Scientist: The target is a bacterial ribonuclease P protein component: MSVFRSTLRAHSEFRRVYSAKTRVFRNGLVFYYRKTAGLVFRFAISVPKRFGKAVERNKVRRRLKEIVRTSDSLPEMTEVVFGVSTKCAELSYARLKLACDWAFEKMSKDKCR

The starting minibinder has 65 residues: DEEEEIEALFDYRRGVLLQSPIGRRRFRRAVRRARSRREAVERLFRVIERLDRSGNVRWNGAYNQ

Here is the predicted structure of the unmutated complex.
């Protein structure tokens, strides 16, 4: 059964994810998450302007969206904000994918709260 | 590896706050008052939370989906 992928858009949705105070960290990505009752994986990608120029910010966003789009390991019942630090700037696509897959597995082991 | 996490959190939270004048001012105050980088990171979270509630800073900052 495939997991629906949807984005977080409303300000209150972002706030509730951060307020859960649960996070996973890997290779310069900080994954803020909360477990939900729904079957949809919801996400957003936060890239501060300090990360780089618009081209560089859009590149990392595009890569992370592709990783989510193609992932077979998305955590069920989870909302995630990908907090992107400047430490990700030199990571290859493959290393970004490994970090995401590792984090998805960690979040999957965290049962609904 | 904990030091790398703290630095990544610091860098991310700095980026969120530096997107506005009030965020920049509060960032500098929080860092100045902290006795360690770990304490600074904790203070920055509370600053963002407060400014987000008041509408002066947003967690998604320059976020674009």
């Amino acid at each position: 059964m495939s997991v629906f992928r949807s984005t977080l858009r409303a300000h209150s949705e972002f706030r509730r994810v951060y307020s859960a105070k649960t996070r996973v960290f890997r290779n310069g990505l900080v994954f803020y998450y909360r477990k939900t009752a729904g079957l949809v994986f919801r996400f957003a990608i936060s890239v501060p302007k300090r990360f780089g120029k618009a081209v560089e910010r859009n590149k990392v966003r595009r890569r992370l969206k592709e990783i989510v789009r193609t992932s077979d390991s998305l955590p069920e019942m989870t909302e995630v904000v990908f907090g992107v630090s400047t430490k990700c700037a030199e990571l290859s696509y493959a290393r970004l994918k490994l970090a995401c897959d590792w984090a998805f597995e960690k979040m999957s082991k965290d049962k609904c709260r | 590896d904990e030091e790398e996490e703290i630095e990544a959190l610091f860098d991310y939270r700095r980026g969120v706050l530096l997107q506005s004048p009030i965020g920049r001012r509060r960032f500098r105050r929080a860092v100045r008052r902290a006795r360690s980088r770990r304490e600074a990171v904790e203070r920055l979270f509370r600053v963002i939370e407060r400014l987000d509630r008041s509408g002066n800073v947003r967690w998604n900052g320059a976020y674009n989906q």

What is the site like?

Colleague: It spans helices, strands and loops, mixing aromatic side chains with many arginines and lysines. Every structure and binding change here is a computational prediction, not an observation. The starting design, our first baseline, has no reliable bound pose.

Scientist: Take E7→Q and R14→W in binder helix 1, with N64→D in the tail loop, none with known contacts. If these were the only differences, would predicted binding remain the same?

Colleague: No, it would decrease. There is still no dependable pose, so no contacts explain why.

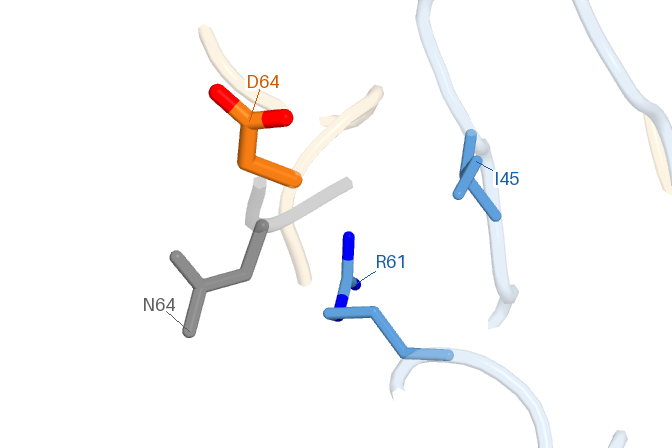
N64→D near target I45 and R61, with the old side chain gray, the new one orange and target residues blue. Each close-up shows one of several predicted models, with close polar atoms joined by dashes; the description keeps to bonds found in a majority of the models.

Scientist: D52, in helix 3, also has no known contacts. Determine whether predicted binding rises after D52→L.

Colleague: Yes, it rises, giving a new baseline with a defined pose. L52 rests against target H11, R15 and Y18, and its backbone hydrogen-bonds to H11. Leucine probably buries against them more easily than a charged aspartate.

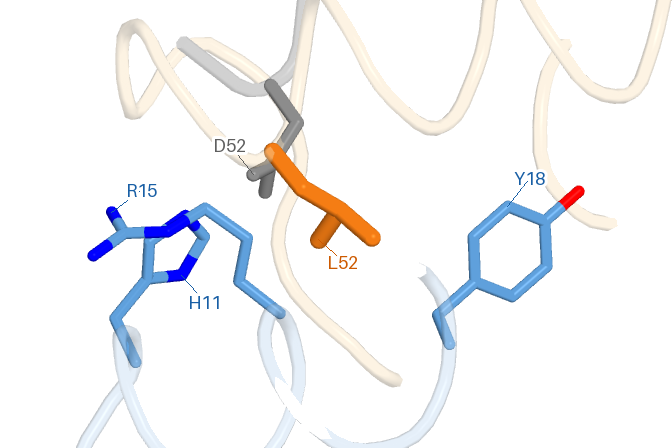
D52→L beside target H11, R15 and Y18.

Scientist: Quick question: F45, in helix 3, lies against target Y18 and K21. Does F45→L improve modelled binding?

Colleague: No, it binds far worse in the model, and the pose becomes uncertain. This baseline may depend on the larger ring's coverage, so F45 stays.

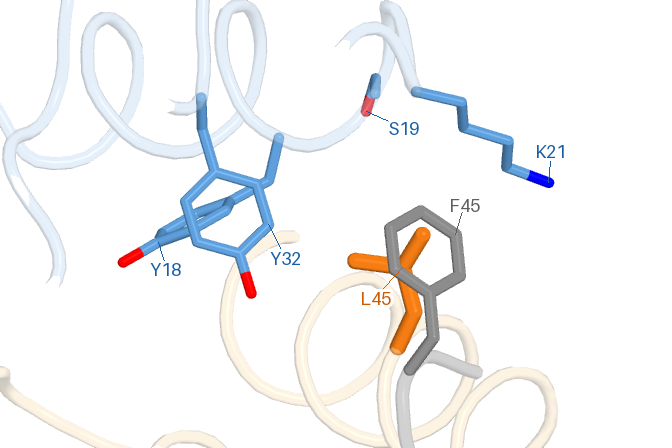
F45→L with target Y18, S19, K21 and Y32.

Scientist: Binder R14 lies against the like-charged target R50, L51 has no steady contact, and Y63 touches target F14. Does combining R14→Q, L51→I and Y63→N favour binding or disfavour it?

Colleague: The prediction disfavours it. Q14 hydrogen-bonds to target R50, but neither I51 nor N63 holds a contact. Losing the ring at 63 may outweigh that bond, though the substitutions aren't separated.

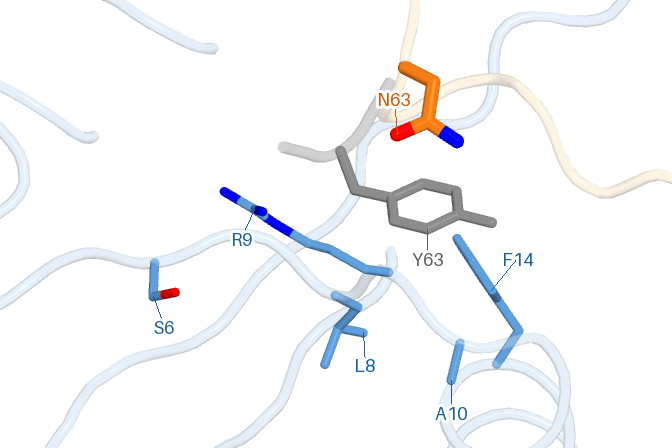
Y63→N near target L8, R9, A10 and F14.

Scientist: Suppose someone swapped in L52→D, W59→F and Y63→F. L52 sits on target H11, R15 and Y18, and both loop aromatics touch target F14. Would that be an upgrade?

Colleague: No, a large predicted downgrade, with no reliable pose. Restoring the starting aspartate is the likeliest cause, so this says little about either phenylalanine.

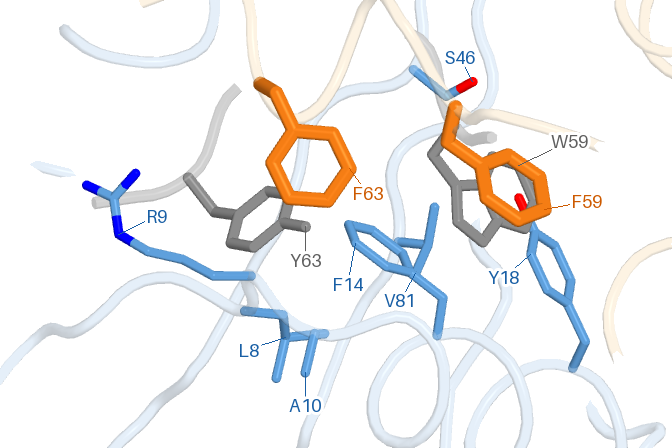
W59→F and Y63→F near target F14, Y18 and S46.

Scientist: R53, in helix 3, leans on target R15. Before I put R53→E on the order sheet, tell me: does it hurt binding?

Colleague: Yes, predicted binding suffers badly, and the pose is no longer clear. Glutamate might seem the natural partner for arginine, but the long side chain's packing may matter more than charge here.

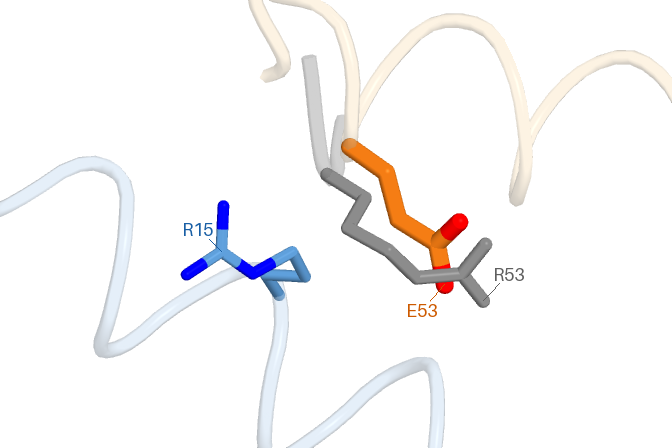
R53→E beside target R15.

Scientist: If L52→M were the only difference, at that contact with target H11, R15 and Y18, would binding remain the same?

Colleague: No, it is expected to decrease. M52 keeps those contacts and adds target F14, but binder E49 loses target S19 and binder R53 loses target R15. The longer side chain may shift helix 3.

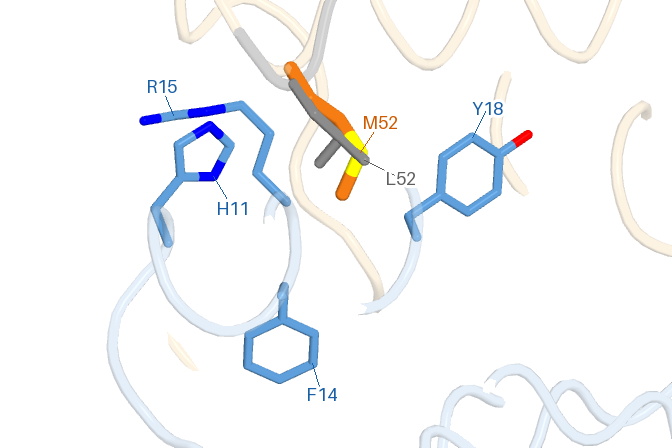
L52→M among target H11, F14, R15 and Y18.

Scientist: Q19, in helix 1, touches target P48 and hydrogen-bonds to the backbone of target K49. Determine whether binding rises after Q19→T.

Colleague: No, it falls in the prediction, leaving the pose in doubt. Threonine is probably too short to reach that backbone.

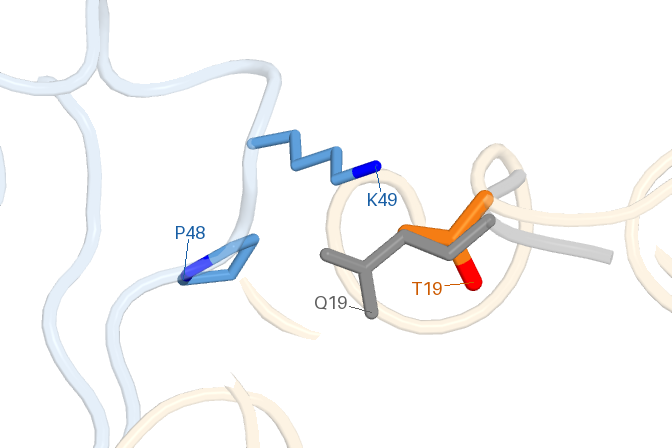
Q19→T near target P48 and K49.

Scientist: Y12, in helix 1, nestles among target Y32, S46, P48, G83, V84 and S85, hydrogen-bonding to S46. Does Y12→S make it bind better?

Colleague: No, modelled binding is much worse, with no trustworthy pose. Serine retains a hydroxyl but presumably neither fills the pocket nor reaches the same partner.

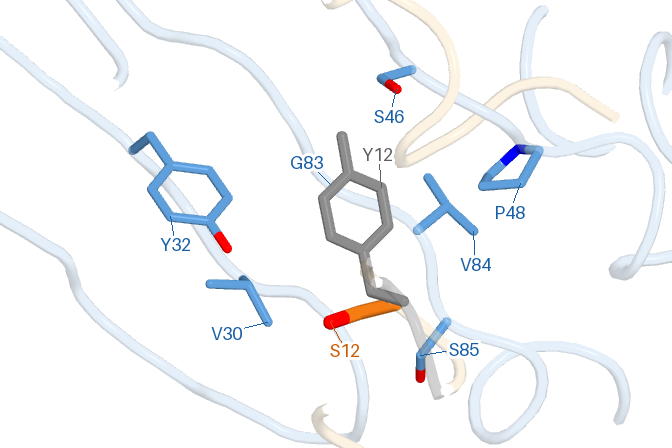
Y12→S laid onto the earlier pose, among target Y32, S46, P48 and G83.

Scientist: Binder L9 touches target R23 and V30, F45 touches target Y18 and K21, and W59 touches target F14. Does combining L9→Q, F45→L and W59→R favour binding or disfavour it?

Colleague: The model favours it, and all three enter the baseline. Q9 keeps both contacts and hydrogen-bonds to target R23, L45 keeps both of its partners, and R59 only grazes the target. Binder E49 also gains a salt bridge to target K21. F45→L was costly alone, so its companions apparently compensate, perhaps through those polar bonds.

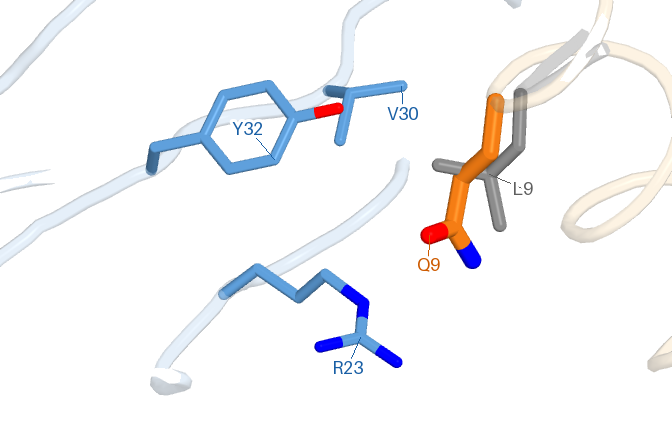
L9→Q beside target R23, V30 and Y32.

Scientist: L52 now covers target H11, F14, R15 and Y18, while R59 and Q65 only brush the target. Would swapping in L52→I, R59→M and Q65→Y be an upgrade?

Colleague: No, a predicted downgrade. M59 reaches target F14 and Y18, but I52 keeps only H11 and Y18, Y65 stays marginal, and binder L45 loses target K21. Isoleucine's branching may fit poorly, though it isn't isolated.

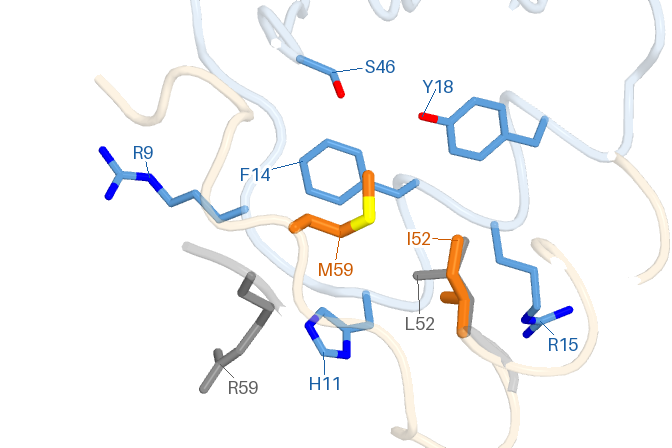
L52→I and R59→M near target H11, F14, R15 and Y18.

Scientist: E4, early in helix 1, rests on target F25. Before I order E4→M, does it hurt binding?

Colleague: Yes, computed binding suffers greatly, and the pose becomes unreliable. Methionine ought to suit an aromatic neighbour, so the contacts don't explain this.

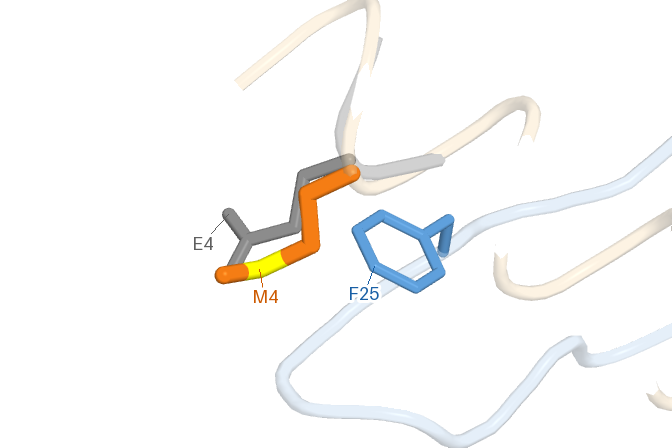
E4→M laid onto the earlier pose, beside target F25.

Scientist: Binder Y63 touches target F14 and S46. If Y63→F were the only difference, would binding remain the same?

Colleague: No, it is predicted to increase, so F63 joins the baseline. It sits against target F14 and Y18, and binder Q65 gains a hydrogen bond to the backbone of target I45. Without a hydroxyl, the ring probably settles better into this aromatic patch.

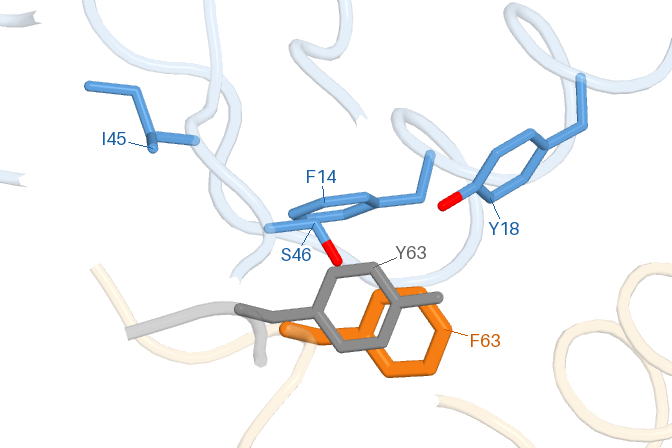
Y63→F with target F14, Y18, I45 and S46.

Scientist: Binder R46 has no steady contact, and R58 skims target H11. E49 touches target Y18, hydrogen-bonds to S19 and forms a salt bridge with K21. Determine whether binding rises after R46→D, E49→I and R58→P.

Colleague: Yes, it rises in the model, and all three carry forward. D46 takes over the bridge to target K21, I49 lies against target R15, Y18 and S19, and P58 makes no lasting contact. The likely benefit is added nonpolar packing with the charge pair preserved, though no single substitution can be credited.

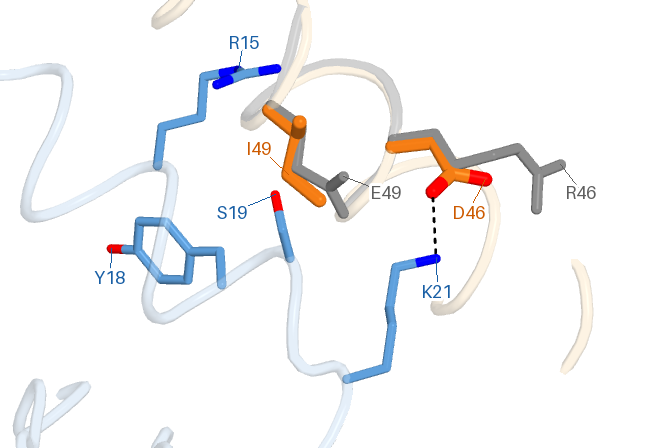
E49→I and R46→D beside target R15, Y18, S19 and K21.

Scientist: Binder R13 packs and hydrogen-bonds with target Y32, close to the like-charged R23, and V57 touches target H11. Do R13→H and V57→L together make it bind better?

Colleague: Yes, predicted binding goes up, and this becomes the baseline. H13 keeps the hydrogen bond, while L57 hardly reaches target H11. Target R23 trades its salt bridge with binder E5 for one with E42. Reduced repulsion may help, but the two substitutions aren't separated.

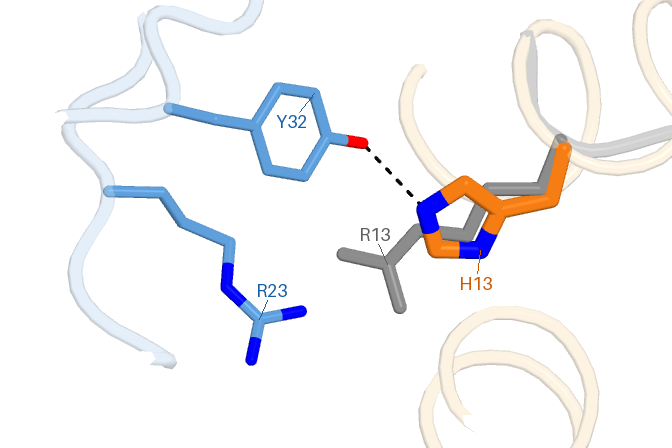
R13→H near target R23 and Y32.

Scientist: Binder E4 now grazes target F25, V41 grazes target R23, and F63 sits on target F14 and Y18. Does combining E4→N, V41→S and F63→Y favour binding or disfavour it?

Colleague: The model disfavours it. N4 remains marginal, S41 loses touch, and Y63 keeps only target F14, while binder Q65 loses target T7 and A44. That fits the earlier preference for phenylalanine, although the other substitutions may contribute.

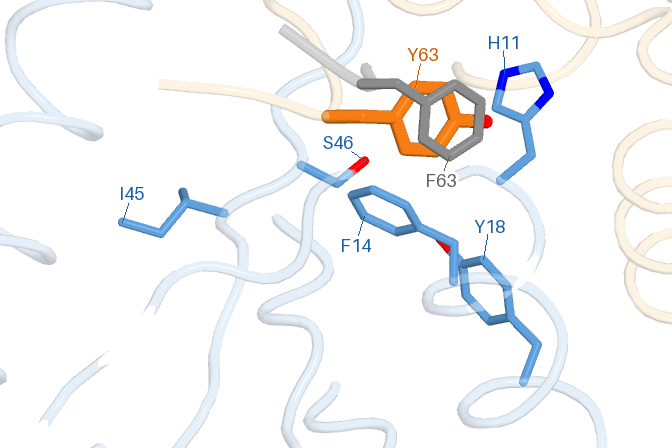
F63→Y with target F14, Y18, I45 and S46.

Scientist: Which design comes out best?

Colleague: The baseline that gained R13→H and V57→L. It has a confidently modelled interface and is predicted to bind far better than the start: DEEEEIEAQFDYHRGVLLQSPIGRRRFRRAVRRARSRREAVERLLDVIIRLLRSGNLPRNGAFNQ

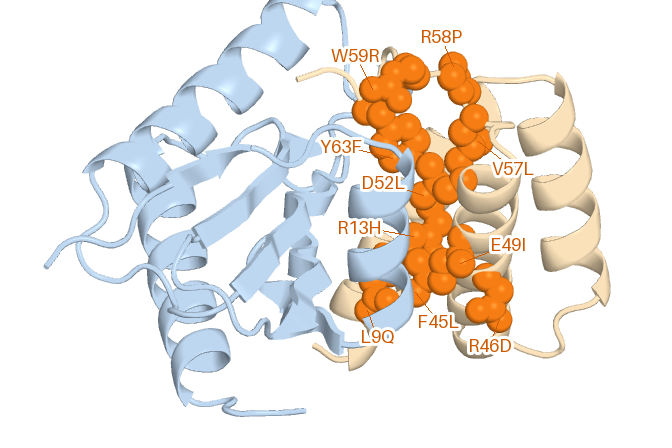
The final complex, with the target pale blue, the binder pale orange and side chains that differ from the start as orange spheres.

Scientist: So what does this target want from a binder?

Colleague: The predictions favour two anchors. One is binder Y12, filling the pocket around target Y32, S46, P48 and G83. The other is a nonpolar cluster around target F14 and Y18, led by binder L52 and F63 and flanked by L45, I48 and I49.

Around these, they favour polar partners: binder Q19 for the backbone of target K49, Q9 and E42 for target R23, H13 for target Y32, and D46 for target K21. Binder Q9, H13 and D46 arrived with other substitutions, so their individual value is less certain.

The predictions argue against shortening binder residues 12 or 19, aspartate or methionine at 52, methionine at 4, and a hydroxyl on the ring at 63. Leucine at 45 is tolerated only alongside other substitutions. Acids aren't automatically welcome on this basic target either: beside target R15, the model prefers binder R53 to glutamate.